Biochemist: Which surface does the binder cover on this four helix bundle protein?
Target: MEKIMKIKSYKDLNIWKRSIVVVKDIYKITKNFPKEEIYGLTSQLRKSAVSIPSNIAEGFARFYNKEYRKFLFISLGSCAELSTQIIIALRLGYLESKEADRLLNKIDEISKMTMSLIKRLNILSND
Starting binder: MSEAEEKERELERLFEELTKELEELMELRDEAKEAGEPPDSEKARAQAAKIRAQIARIRAHLAQQ

In silico complex, binder last:
Amino acid sequence: MEKIMKIKSYKDLNIWKRSIVVVKDIYKITKNFPKEEIYGLTSQLRKSAVSIPSNIAEGFARFYNKEYRKFLFISLGSCAELSTQIIIALRLGYLESKEADRLLNKIDEISKMTMSLIKRLNILSND
Amino acid sequence: MSEAEEKERELERLFEELTKELEELMELRDEAKEAGEPPDSEKARAQAAKIRAQIARIRAHLAQQ
Repeated sequence: MEKIMKIKSYKDLNIWKRSIVVVKDIYKITKNFPKEEIYGLTSQLRKSAVSIPSNIAEGFARFYNKEYRKFLFISLGSCAELSTQIIIALRLGYLESKEADRLLNKIDEISKMTMSLIKRLNILSND
Repeated sequence: MSEAEEKERELERLFEELTKELEELMELRDEAKEAGEPPDSEKARAQAAKIRAQIARIRAHLAQQ
């Protein structure tokens, strides 16, 4: 039987709010990408970025820690995907190094906070 | 206003609504905690369903390319 999910801290929403900032940043920088990327790298970056807060929110709305962890892991995968796509954009010359570093640092922060939350949820599930 | 700008504004609106819906669920859970009640009341379940519906709208919006 799955355990009843414990009440979540405000830290869960802080991760989500930070991920929304990343979404806004990605939409801003991809406006400057070449038009031929509209259905390529631009679309891929935007989808990966939106997936981060969407999966955090989905997990937050669940009532069992096992389900919450599942969605948080999906969000971590999206963080890794977005980071890879930013590196590709940098190497293609679509981004300056300073912009790429700033974004990668924000995503790394979200990843570390998400991993910390997963660890807390795993401990609670073990009783 | 271009079609692309309209799509960005709609996405922003969907995230603003989702923010409010998440905050409401957090408030319901805080109230349950203060009352010593379980977090999965009928109200909390209804709010969680609203959140899932909003996420589905966000995903559908992105698929409109």

Structural biologist: Its two helices lie across a largely nonpolar helical face, including the target's L13, W16, I20, V50, A57 and F60, with charged residues alongside and F63 on an adjoining loop. Every structure and binding effect here is computed, not measured. Each design is compared with the parent, the best binder so far.

Biochemist: What does A to E at position 48 do?

Structural biologist: Predicted affinity falls. In the binder's second helix, A48 rests against the target's A61 and F63. Glutamate keeps only A61, and binder residues 44 and 45 also lose F63. A larger, charged group probably disturbs this close nonpolar fit.

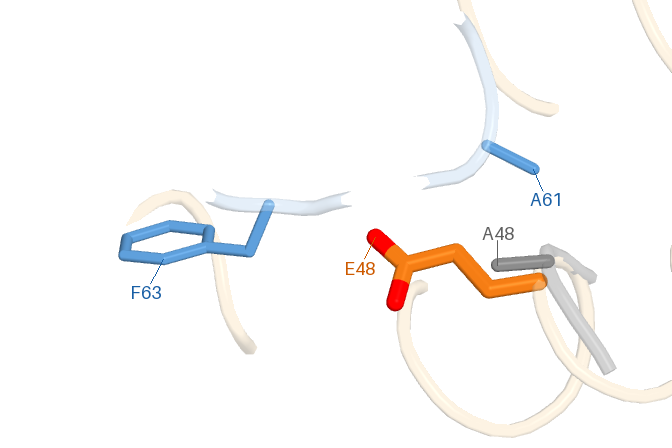
A to E at position 48 beside target A61 and F63, with the old side chain gray, the new orange and target residues blue. The close-ups each come from a single predicted structure, whose polar contacts are dashed; the description keeps to bonds found in a majority of the models.

Biochemist: And A to S at position 44?

Structural biologist: Predicted affinity holds about steady, so the parent stays. One turn earlier in that helix, serine touches the target's F63 as alanine does, suggesting room for a small hydroxyl.

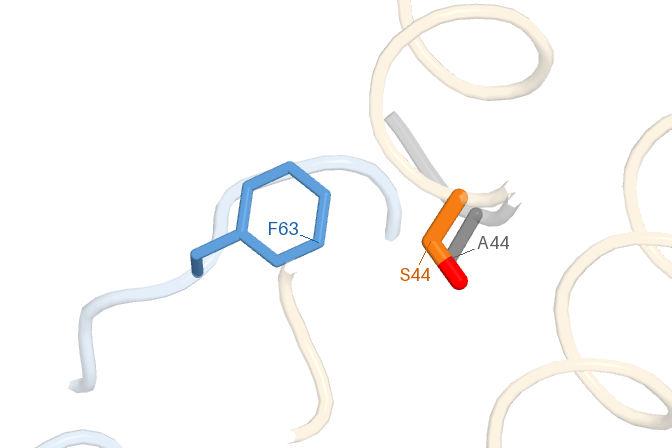
A to S at position 44, beside target F63.

Biochemist: What about A to F at position 44?

Structural biologist: That brings a large fall in predicted affinity. The ring reaches the target's A61 and R62 as well as F63, but binder R45 and A48 lose F63, and M26 loses the target's L13. Its bulk seems to displace neighbouring contacts.

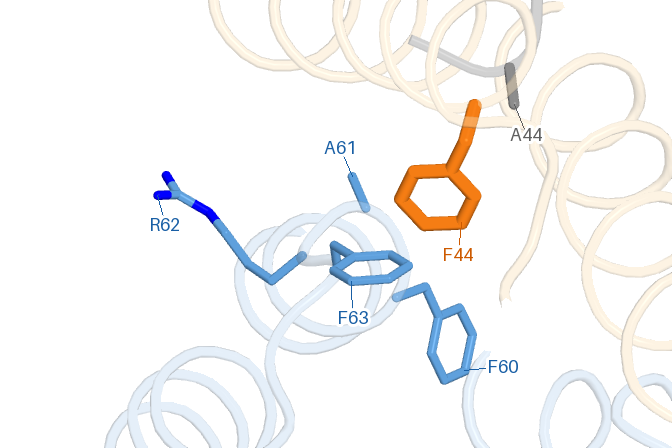
A to F at position 44, with target F60, A61, R62 and F63.

Biochemist: Take F to A at position 15, I to E at 55 and R to H at 59.

Structural biologist: Predicted affinity falls steeply, and the binder cannot be placed reliably. In the parent, F15 on the first helix covers the target's I20, V50 and P53, I55 meets A57 and E58, and R59 bonds with N55 and E58. Removing the ring and putting an acid near E58 could both hurt, but their effects cannot be separated.

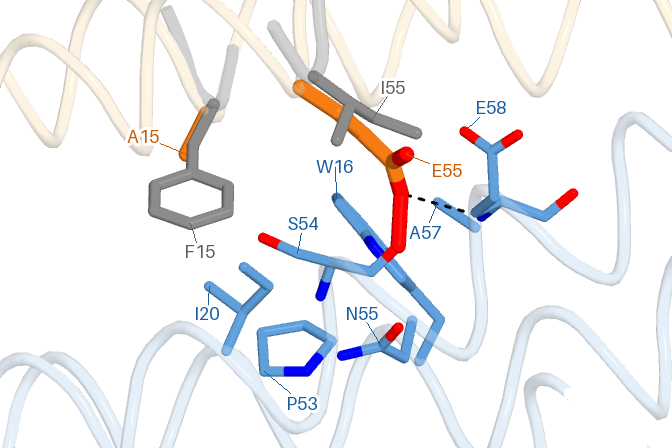
F to A at position 15 and I to E at 55, with target W16, I20, P53, A57 and E58.

Biochemist: How about L to N at position 18, M to K at 26 and D to T at 40?

Structural biologist: Again predicted affinity falls a long way, leaving the binding arrangement uncertain. The parent's L18 touches the target's W16, M26 touches Y10 and L13, and D40, in the connecting loop, touches F63. Lost nonpolar contact is plausible, though no single mutation can be blamed.

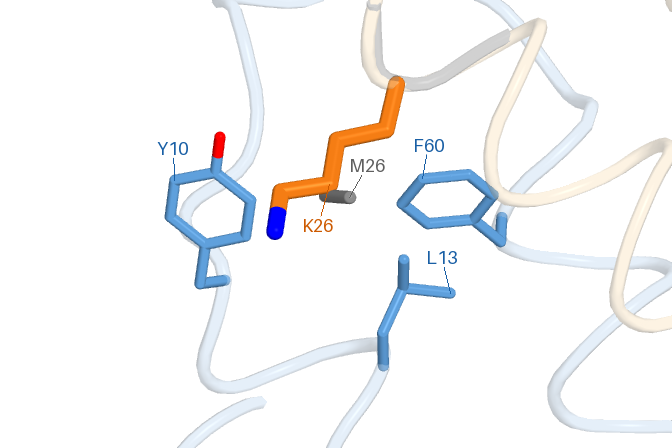
M to K at position 26, laid onto the parent's pose, with target Y10, L13 and F60.

Biochemist: And F to R at position 15, D to F at 30 and R to K at 52?

Structural biologist: The fall in predicted affinity is large. Arginine trades the ring's contacts for the target's V23. Binder position 30, previously grazing the target's I7 and Y10, now meets M5, while K52 sits near the target's like-charged R62. I suspect the charge at the nonpolar patch, but these mutations come together.

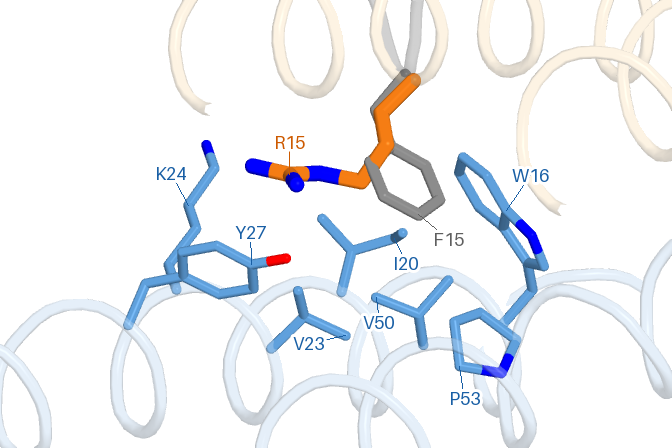
F to R at position 15, with target I20, V23, V50 and P53.

Biochemist: What happens with F to L at position 15 alone?

Structural biologist: Predicted affinity falls. Leucine keeps the target's I20 but loses V50 and P53. Being nonpolar is apparently insufficient here: the broad ring bridges two target helices, which leucine fails to do.

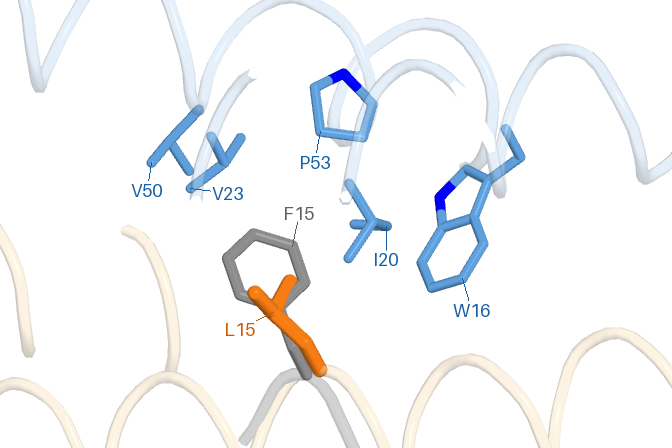
F to L at position 15, with target I20, V50 and P53.

Biochemist: And I to K at position 55?

Structural biologist: Predicted affinity falls sharply. Lysine gains a hydrogen bond to the target's N55 and a salt bridge to E58, but gives up A57, while binder R59 loses its own bridge to E58. The new bonds may not repay the cost of stripping water from a charge in this spot.

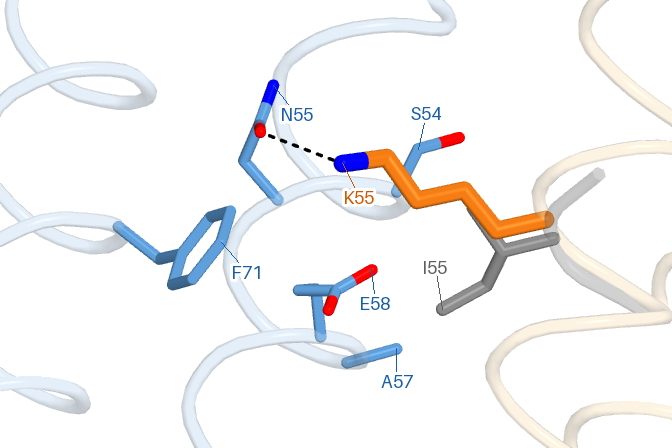
I to K at position 55, with target S54, N55, A57 and E58.

Biochemist: Consider M to N at position 26, I to V at 55 and L to V at 62.

Structural biologist: Predicted affinity rises, and this design becomes the parent. N26 gives up the target's Y10, keeps L13, reaches F60 and hydrogen bonds to S9. V55 shifts to the target's S54, and V62 adds K47 to its V50 contact. Binder L18 also reaches the target's A57. Shorter side chains may seat the helices better, but the credit belongs to the set.

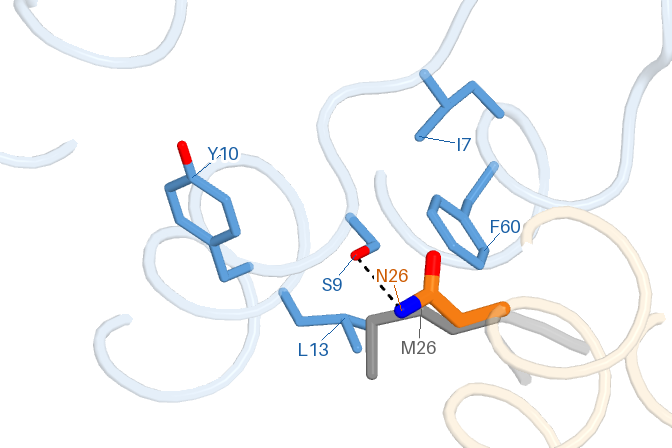
M to N at position 26, with target S9, Y10, L13 and F60.

Biochemist: On that parent, what does A to I at position 48 do?

Structural biologist: It makes predicted affinity fall. Isoleucine retains the target's A61 and F63, yet binder L22 loses L13 and P39 loses I4. Together with the glutamate result, this suggests that space is tight here, whatever the polarity.

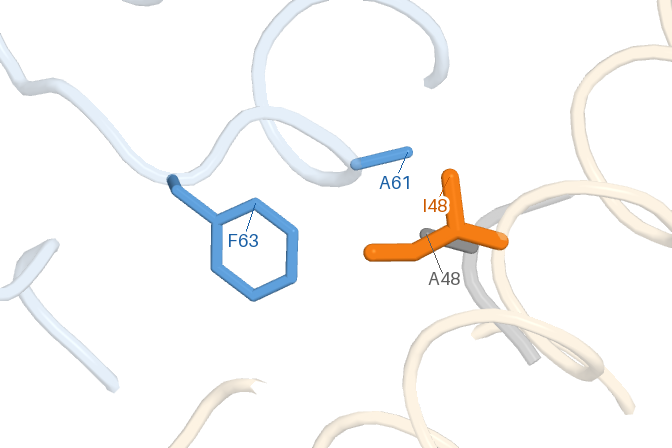
A to I at position 48, beside target A61 and F63.

Biochemist: And L to E at position 22?

Structural biologist: Predicted affinity falls here too. Midway along the binder's first helix, leucine nestles among the target's L13, W16, A57 and F60. Glutamate keeps only the aromatic pair, and its charge is probably poorly accommodated in such oily surroundings.

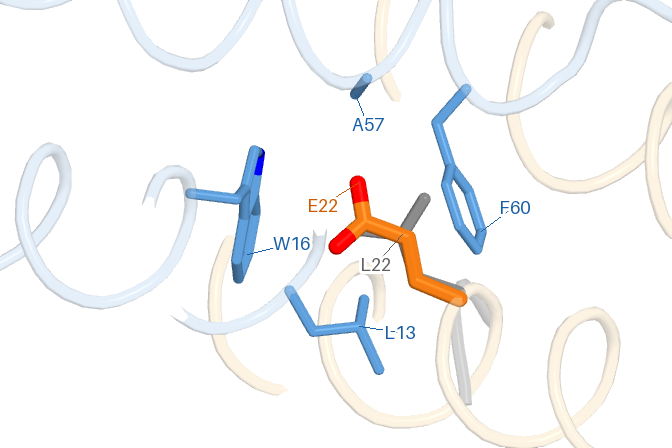
L to E at position 22, with target L13, W16, A57 and F60.

Biochemist: What of Q to V at position 65?

Structural biologist: There is little change in predicted affinity, so glutamine stays. The binder's last residue exchanges a hydrogen bond with the target's Y27 for contact with I38 and Y39. The chain end appears to accept either arrangement.

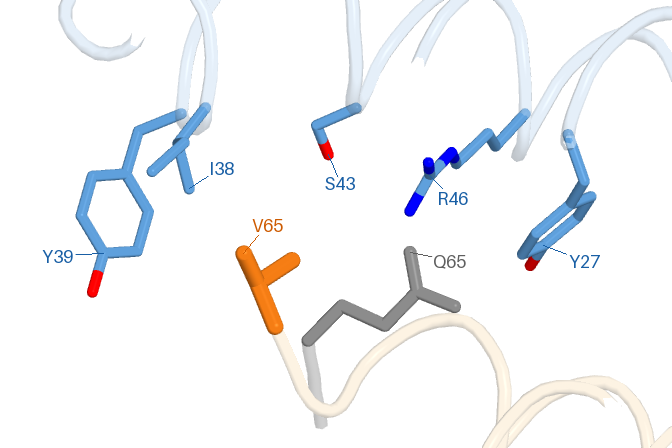
Q to V at position 65, with target Y27, I38 and Y39.

Biochemist: Take L to A at position 11, N back to M at 26 and A to I at 44.

Structural biologist: Together they produce a fall in predicted affinity. The shortened residue 11 scarcely reaches the target's Y27. Methionine keeps the target's S9, L13 and F60 but lacks the hydrogen bond. I44 still touches the target's F63, while binder A48 loses it. Any of these could contribute, so asparagine's own value remains unsettled.

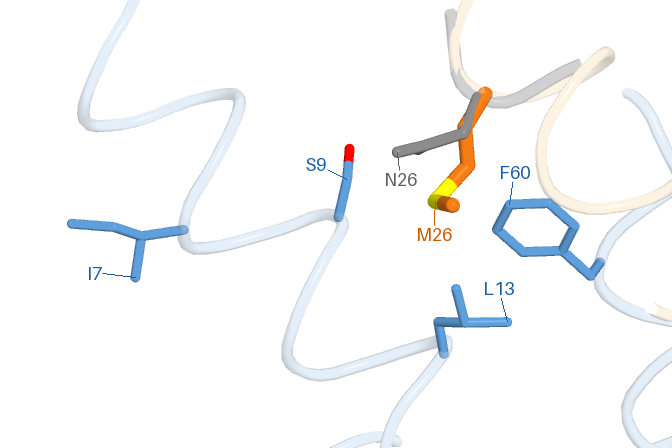
N to M at position 26, with target S9, L13 and F60.

Biochemist: How does R to Q at position 59 fare?

Structural biologist: Predicted affinity is essentially unchanged, and the parent keeps arginine. Glutamine loses the hydrogen bond to the target's N55 and the salt bridge to E58, merely brushing S54. Those bonds may add little overall, or binder R52's new contact with E58 may compensate.

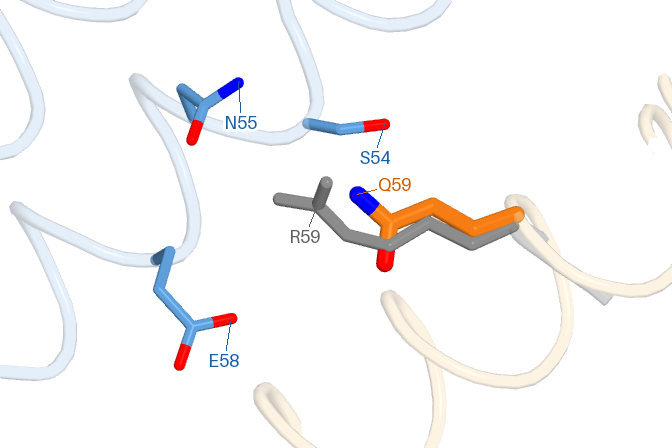
R to Q at position 59, with target S54, N55 and E58.

Biochemist: And V to L at position 55?

Structural biologist: Predicted affinity stays roughly level, so valine remains. Leucine adds the target's A57 and E58 to S54, while binder L18 loses A57 and R59 loses its hydrogen bond to N55. Gains and losses may cancel.

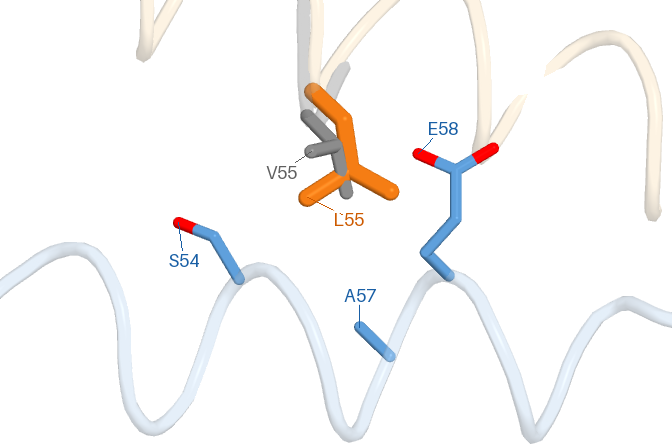
V to L at position 55, with target S54, A57 and E58.

Biochemist: What about L to R at position 22, P to M at 39 and Q to A at 65?

Structural biologist: Predicted affinity falls heavily, and no dependable bound structure emerges. The parent's L22 occupies the target's nonpolar cluster, P39 touches I4, and Q65 bonds to Y27. Given the glutamate result, charge at 22 is a likely suspect, although it is not isolated here.

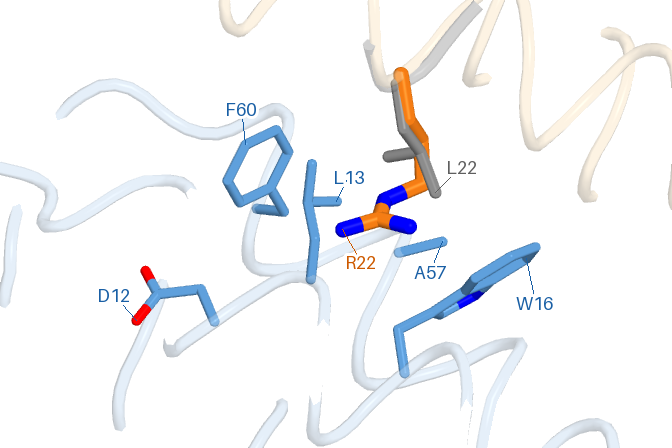
L to R at position 22, laid onto the parent's pose, with target L13, W16, A57 and F60.

Biochemist: And T to G at position 19?

Structural biologist: Predicted affinity rises, and the mutation is kept. Threonine lies against the target's W16, whereas glycine hardly meets it. Binder E23 gains the target's L13, and F15 loses a contact with W16. Removing the side chain might ease crowding, but glycine usually weakens helices, and the contacts do not clearly explain the gain.

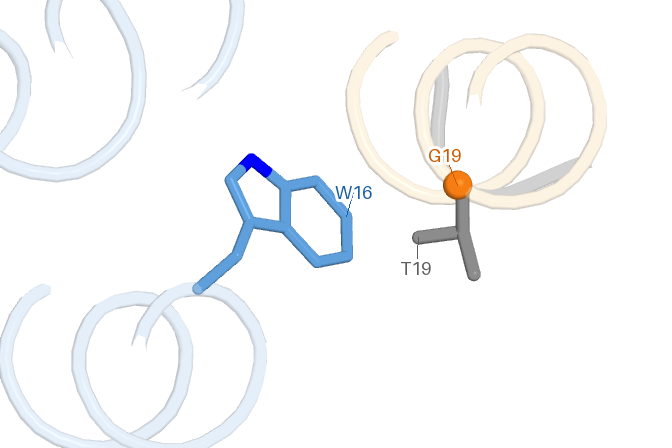
T to G at position 19, beside target W16.

Biochemist: Which design is best overall?

Structural biologist: That last one, with G19, N26, V55 and V62. Its predicted affinity exceeds the starting binder's, and its interface is modelled with confidence.
Final binder: MSEAEEKERELERLFEELGKELEELNELRDEAKEAGEPPDSEKARAQAAKIRAQVARIRAHVAQQ

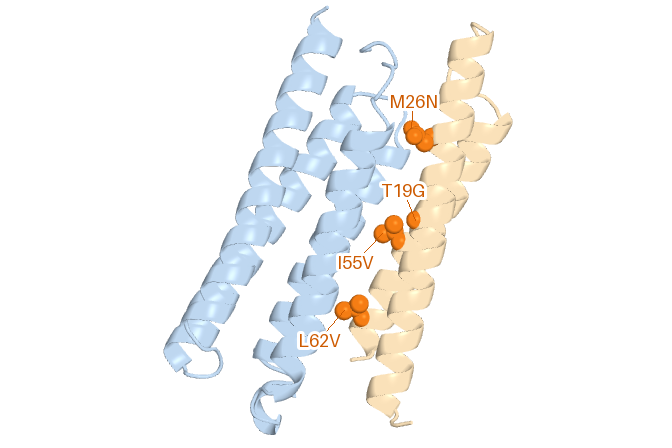
The final complex, with the target pale blue, the binder pale orange and side chains that differ from the start as orange spheres.

Biochemist: So what does this target want from a binder?

Structural biologist: The predictions favor a nonpolar core: phenylalanine at binder position 15 spanning the target's I20, V50 and P53, and leucine at 22 among L13, W16, A57 and F60. They favor small residues at 44 and 48 beside the target's F63, glycine over threonine at 19, and valine or leucine at 55. Asparagine at 26 and valine at 62 are supported only as part of a combination, while 59 and 65 tolerate the replacements tried.

Avoid shrinking the ring at 15, adding bulk at 44 or 48, and placing charge at 22 or 55. Extra contacts, even a new salt bridge, can accompany lower predicted affinity when the surrounding fit is disturbed.